# Minibinder variants against a Rad52/22 family double-strand break repair protein

Target sequence: MRELRADEIEVRVAQCSQKGVSLLLYKDSRCDMRILDETFGVMGWRNSYQAINGELFCTIEIWDEQKHQWIAKQSNGTPSNMEAEKGRASDAFKRAGFMLGIGRELYTAPFIWVPADKCNIKQGKNGRFQCYDNFLCEKVRIERGQITGLSIYNDTKGCRAFVFATDK

Starting binder: GKMTKKEFIEKLAKRAKEVLEEYGFEVKSVTIEKDGVKIIIPREKSEEFFKNLEEALFEIFSQEDVDSIKLYYKEGDAEIIVR

Structure prediction before any mutation:
Amino acid sequence: MRELRADEIEVRVAQCSQKGVSLLLYKDSRCDMRILDETFGVMGWRNSYQAINGELFCTIEIWDEQKHQWIAKQSNGTPSNMEAEKGRASDAFKRAGFMLGIGRELYTAPFIWVPADKCNIKQGKNGRFQCYDNFLCEKVRIERGQITGLSIYNDTKGCRAFVFATDK
Amino acid sequence: GKMTKKEFIEKLAKRAKEVLEEYGFEVKSVTIEKDGVKIIIPREKSEEFFKNLEEALFEIFSQEDVDSIKLYYKEGDAEIIVR
Repeated sequence: MRELRADEIEVRVAQCSQKGVSLLLYKDSRCDMRILDETFGVMGWRNSYQAINGELFCTIEIWDEQKHQWIAKQSNGTPSNMEAEKGRASDAFKRAGFMLGIGRELYTAPFIWVPADKCNIKQGKNGRFQCYDNFLCEKVRIERGQITGLSIYNDTKGCRAFVFATDK
Repeated sequence: GKMTKKEFIEKLAKRAKEVLEEYGFEVKSVTIEKDGVKIIIPREKSEEFFKNLEEALFEIFSQEDVDSIKLYYKEGDAEIIVR
């Protein structure tokens, strides 16, 4: 299965302080479904959810033409309270996709720090710092499953927020 | 008086090690370099490891006067370079 493109990588603020923000890279389930469609065809894969003893499992099945049968990959979400159940479904699907190889490179990202002069940081009533800027992945270079280049743009402030490259 | 660059780097090394250990990471080595600190910890290929490491590095970076934190993966280790 193919690696993610820059336009398939979402960038989100993880934490915010007065000095700056940290960012994390994400994919969503639409990316997983698109890659599954491209790889196996829209009729070549399916998924299902099952609750077993309060744990939510997601199974992704791929049609094997040679064996005329479905081959299953299964993963679960982290057990938690009822409010987290929607997050568990999305989490379980993403984990099943990860077991199929989709987006494994995201966990090879560098530490992404954006200093305060490159983003808009505001202090809320509770004293916590917040940043609502829209960050975009401009470029990503992935070699042998590892991120070797990354460029992030702050679309709200209109500046390049972070650049990373390894020399190889 | 004013803290020398060497004294700052030594203090940074101690602080970074303390934060990483508070988050449950095993610090295999700490090396003081000319312009910063290199820290080696065991790597785990999991979302939980990555998120916990991000939190620890943010705590170090947001509270210290550092220029950069770089994270590299080598075989079974994560290499953290703080400058």

All structures here were computed, and every effect on binding is a prediction, not a measurement.

1. Tried L57I on the starting binder, the first reference; binding to the target dropped, per model. In helix 2 of the binder, L57 had rested against target F111, whereas I57 met target Y49 in a different pose. Isoleucine branches next to the backbone and may have suited this helical position less well than leucine.

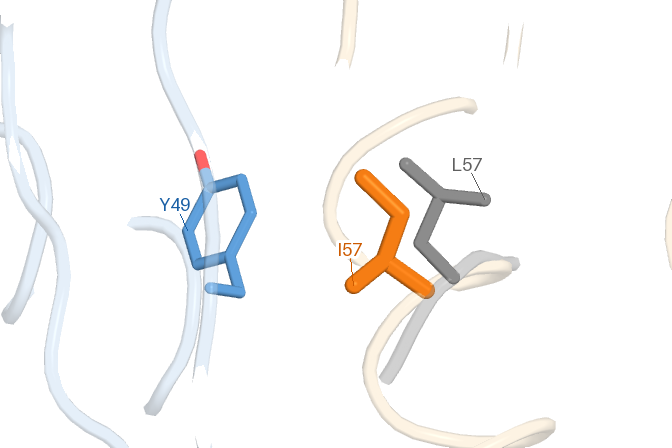
L57I beside target Y49, with the old binder laid onto the new pose (old side chain gray, new one orange, target residues blue). Here and below, any dashes link polar atoms that lie close in one sampled model; only those that persist from model to model count as bonds in the text.

2. A quick pass on E47R, L57F and F58S seemed to hurt predicted binding badly. In the reference, E47 touched target Y107 and lay near the like-charged D91, L57 touched target F111, and F58 covered target Q15, C16, S17, S22, F111 and W113. The variant could not be placed reliably. Shrinking the broad F58 ring to serine was a plausible cause, though the three changes were not separated.

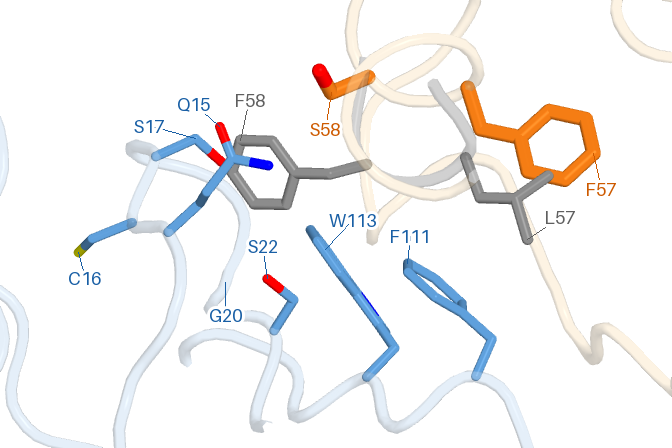
F58S and L57F laid onto the earlier pose, near target Q15, S22, F111 and W113.

3. The modeled complex suggested that L57V with I69M, versus the reference, loosened binding. L57 and the strand 3 residue I69 had both leaned on target F111. The binder now sat differently, with V57 against target Y49 and M69 forming a backbone-to-backbone hydrogen bond with it. As in trial 1, a β-branched residue at position 57 accompanied a displaced pose.

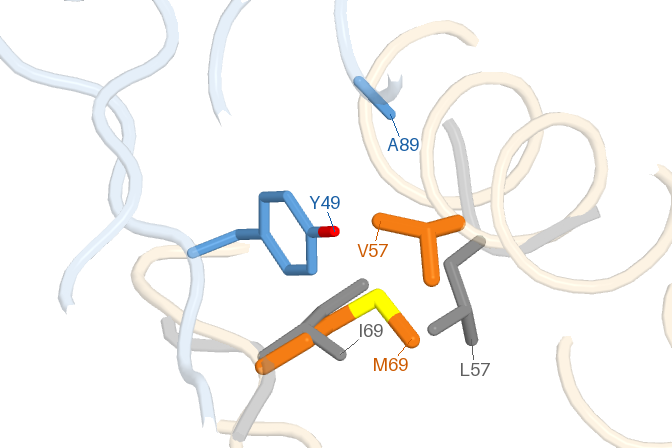
I69M and L57V near target Y49 and A89, with the old binder laid onto the new pose.

4. Tried F50W with L57M; binding dropped, per model. F50, in helix 2, had nestled against target L24, Y107 and A109. W50 kept the first two but traded A109 for target L25. M57 still reached target F111, while binder F58 lost touch with target S17. The bulkier indole may have nudged the helix, although methionine could have shared the blame.

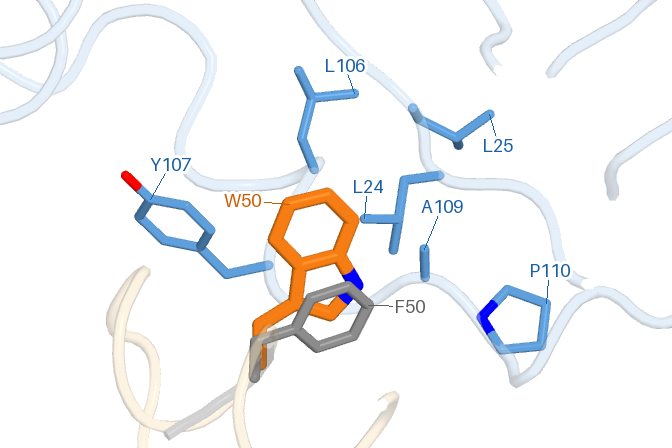
F50W among target L24, L25, Y107 and A109.

5. A pass on E47N, F61M and I69Y appeared to hurt modeled binding severely. E47 had contacted target Y107, F61 in helix 2 had lain against target F111 and W113, and I69 had also met F111. No dependable pose emerged, so there were no new contacts to explain the result. A tyrosine at position 69 might have crowded the side chains around target F111.

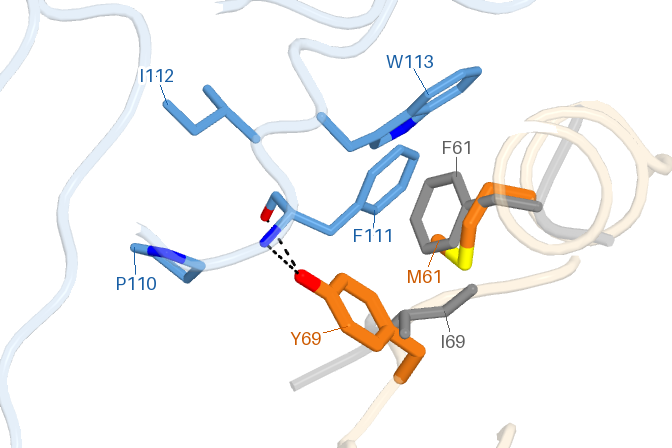
F61M and I69Y beside target P110, F111, I112 and W113.

6. The model suggested that F50L, L71R and Y73L, versus the reference, loosened binding greatly. These changes removed the ring facing target L24, Y107 and A109, as well as the strand 3 ring resting on target T108. They also put a charge where L71 had grazed target A109, P110 and F111. The variant's placement was uncertain, and either the lost aromatic surface or an arginine beside nonpolar residues could have been responsible.

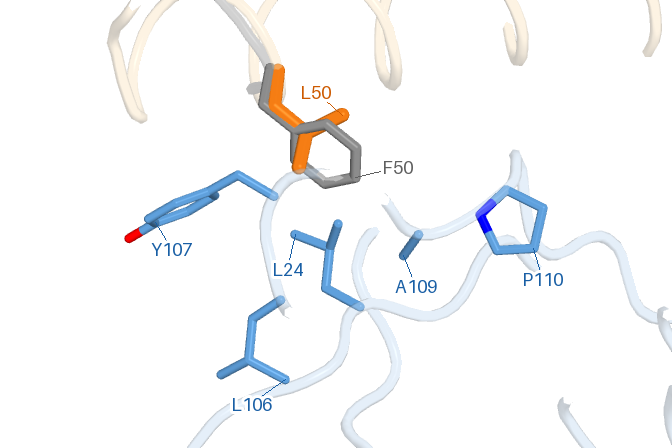
F50L laid onto the earlier pose, near target L24, Y107 and A109.

7. Tried F50Y; binding to the target rose, per model. Y50 preserved the contacts with target L24, Y107 and A109 and added a hydrogen bond to the backbone of target L25. The gain probably came from a hydroxyl finding a partner without disturbing the ring's fit. This variant became the reference.

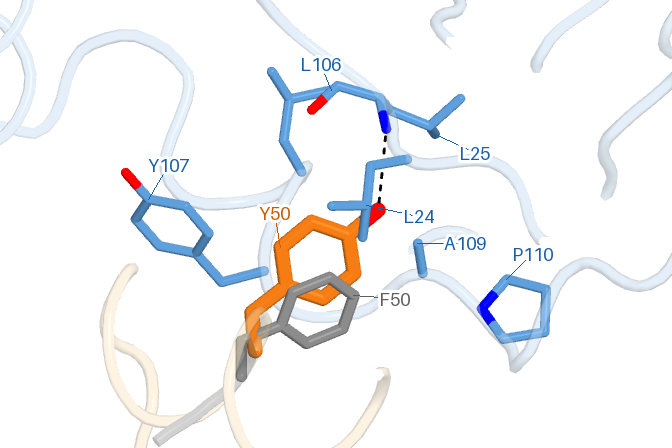
F50Y among target L24, L25, Y107 and A109.

8. A quick pass on L71Q seemed to hurt predicted binding. In the new reference, L71 in strand 3 sat against target P110, while Q71 only skimmed target A109, P110, F111 and F164. A polar amide was probably a poor match for that nonpolar stretch.

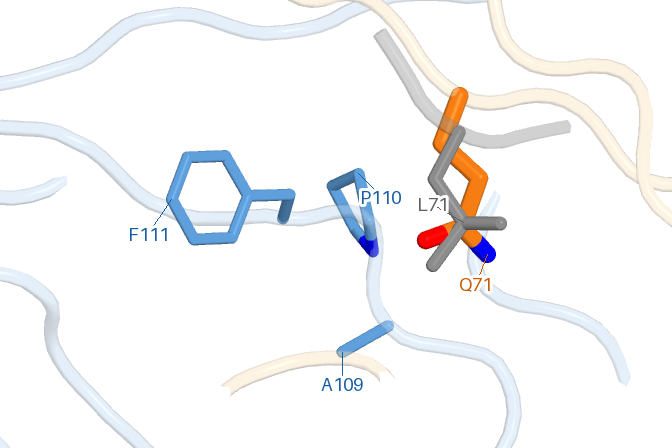
L71Q beside target A109, P110 and F111.

9. The model suggested that E54Q with F58K, versus the reference, loosened binding sharply. E54, in helix 2, had hydrogen-bonded to target Q15 and S22, and F58 had spanned the patch that includes those residues and target F111 and W113. The variant had no trustworthy pose. A flexible, charged lysine was likely a poor substitute for the flat ring, though this trial alone could not assign the loss.

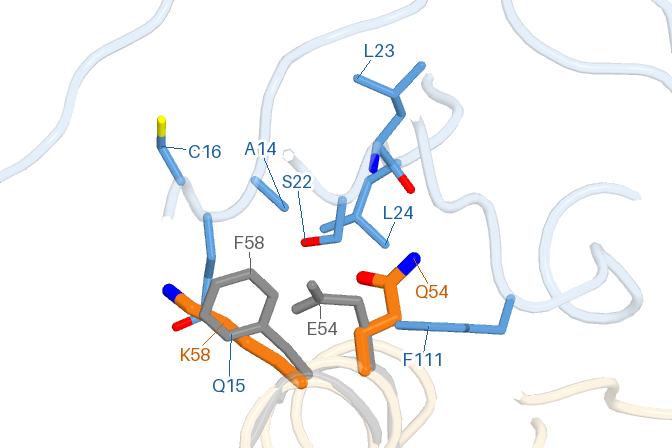
F58K and E54Q laid onto the earlier pose, near target Q15, S22, L24 and F111.

10. Tried Y50F, E54Q and E55K together; binding rose, per model. The restored F50 kept its nonpolar contacts but gave up the bond to target L25. Q54 exchanged the hydrogen bonds to target Q15 and S22 for one to the backbone of target P110, and lay against target L24 and F111. K55, like E55, merely brushed target Q15. Unlike glutamate, glutamine can donate a hydrogen bond to a backbone carbonyl, which may have helped, as may the less negative helix. The result also pointed to F58K as the likelier problem in trial 9. All three changes were carried into the new reference.

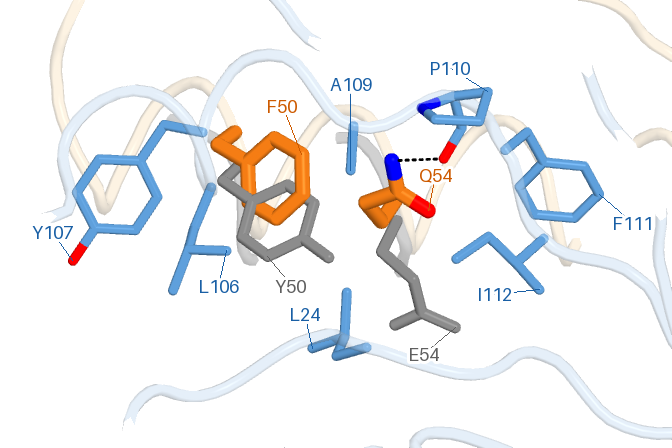
E54Q and Y50F near target L24, Y107, P110 and F111.

11. A pass on F58I, Y72F and Y73R seemed to hurt computed binding greatly. I58 still touched target Q15, S22 and F111 but no longer reached C16, S17 or W113. In strand 3, F72 lost the contacts Y72 had made with target F164 and T166, while R73 stayed on target T108 and hydrogen-bonded to the backbones of T108 and A109. Binder E64 also lost its backbone hydrogen bond to target K19. The new bonds apparently could not offset these losses.

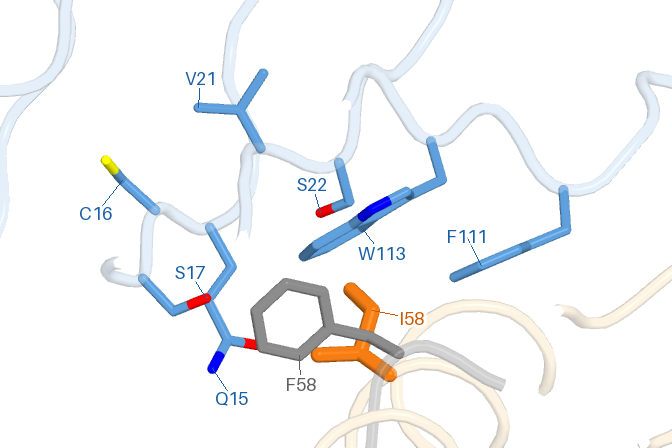
F58I among target Q15, C16, S17, S22, F111 and W113.

12. The modeled complex suggested that L57Y with Y72I, versus the reference, loosened binding by a wide margin. Y57 remained on target F111, but I72 found no lasting contact to replace target F164 and T166. Target P110 lost both its hydrogen bond from binder Q54 and its contact with binder L71. The larger residue at position 57 may have shifted its neighbors, though its effect was not isolated.

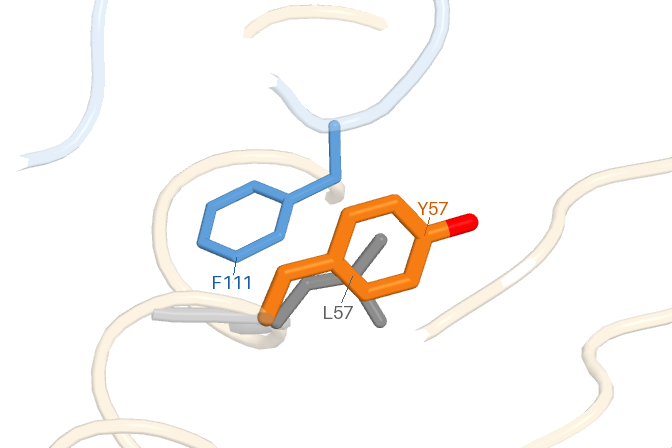
L57Y beside target F111.

13. Tried F50V, F61Y and L71K; binding dropped steeply, per model. F50 had fitted against target L24, Y107 and A109, and L71 against target P110. F61 had covered target F111 and W113 and made a backbone hydrogen bond to target K19. The variant could not be positioned with confidence. Each change reduced nonpolar bulk or added polarity at a largely hydrophobic contact, so any of them could have contributed.

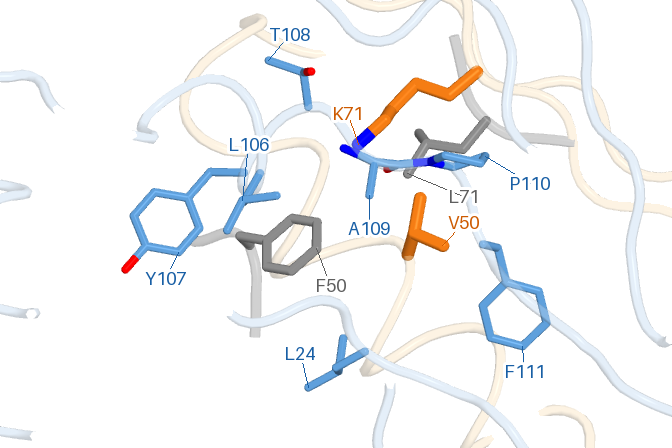
L71K and F50V laid onto the earlier pose, near target L24, Y107, A109 and P110.

14. A quick pass on L57I with F58S seemed to hurt predicted binding badly. Both positions left target F111 as the binder adopted another pose. I57 met target Y49 and A89, and S58 touched target K86 and hydrogen-bonded to the backbones of K86 and A89. This fitted the earlier signs that L57 and F58 held helix 2 at its original site.

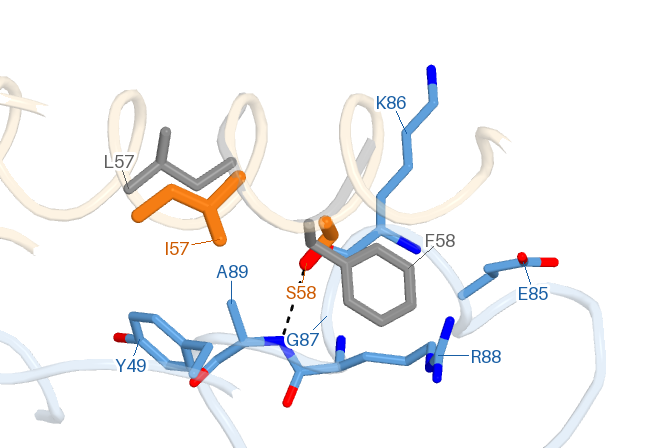
F58S and L57I near target Y49, K86 and A89, with the old binder laid onto the new pose.

15. The modeled complex suggested that F61M with L71V, versus the reference, tightened binding. M61 retained the contacts with target F111 and W113 and the backbone hydrogen bond to target K19. V71 gave up target P110 and only grazed F111, and binder Q54 lost its bond to P110, so the contacts did not explain the gain. Flexible methionine may have settled better against the two rings, and valine, unlike the glutamine of trial 8, kept position 71 nonpolar. Both changes entered the reference.

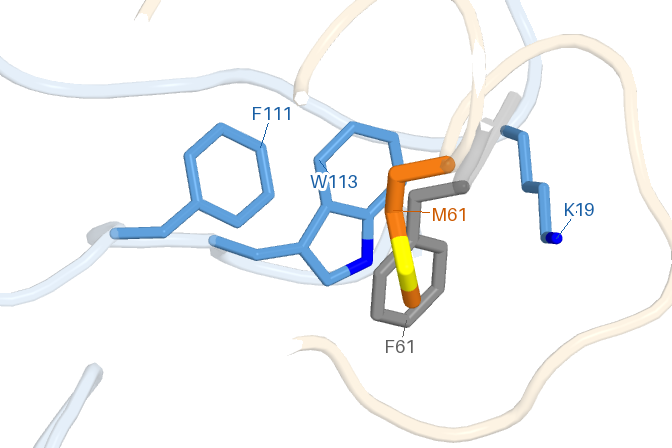
F61M beside target K19, F111 and W113.

16. Tried D65S; binding held roughly steady, per model. D65, in a binder loop, had only a glancing contact with target K19, and S65 had no consistent partner. Binder F58 lost a contact with target V21 at no evident cost. Position 65 appeared peripheral, and the reference kept its aspartate.

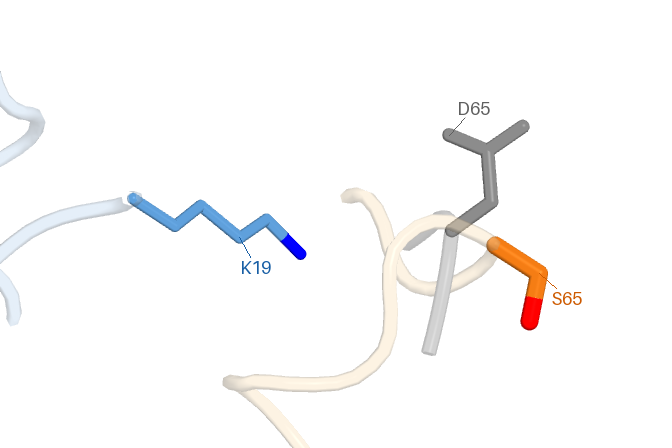
D65S near target K19.

The best design overall came from trial 15 and differed from the start by E54Q, E55K, F61M and L71V. Its predicted binding was far better than that of the starting binder, and its interface was modeled with confidence.

Final binder: GKMTKKEFIEKLAKRAKEVLEEYGFEVKSVTIEKDGVKIIIPREKSEEFFKNLQKALFEIMSQEDVDSIKVYYKEGDAEIIVR

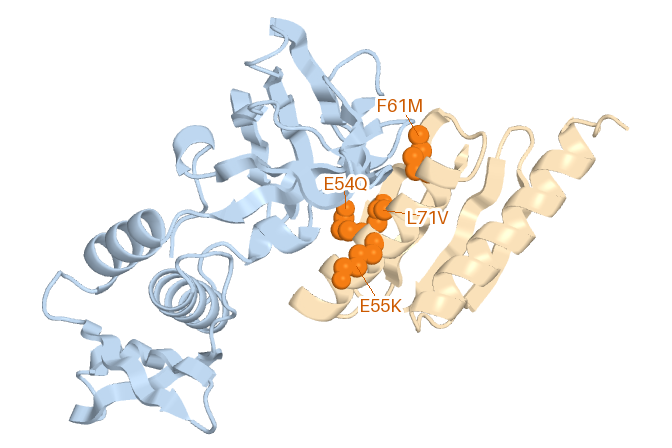
The whole final complex, with the target pale blue, the binder pale orange and the side chains that differ from the start as orange spheres.

Against this target, the predictions favored a largely hydrophobic face on binder helix 2, gathered around target F111 and W113. Position 58 did best as phenylalanine, which also reached target Q15, C16, S17, V21 and S22. Every variant that replaced it fared far worse, though each carried other changes. Position 57 favored leucine, and position 61 accepted phenylalanine or methionine. Position 50 suited phenylalanine or tyrosine against target L24, Y107 and A109, with tyrosine ahead in the only direct comparison.

Around that core, the best design had E47 in a salt bridge with target R95, E64 in a backbone hydrogen bond with target K19, I69 on target F111 and Y73 on target T108. Binder Q54 and K55 were favored in combination, as were M61 and V71. The predictions argued against β-branched residues at binder position 57 and polar or charged ones at 71, and more tentatively against aromatic rings at 57 or much smaller or larger side chains at 50. Added hydrogen bonds did not rescue variants that lost the central packing.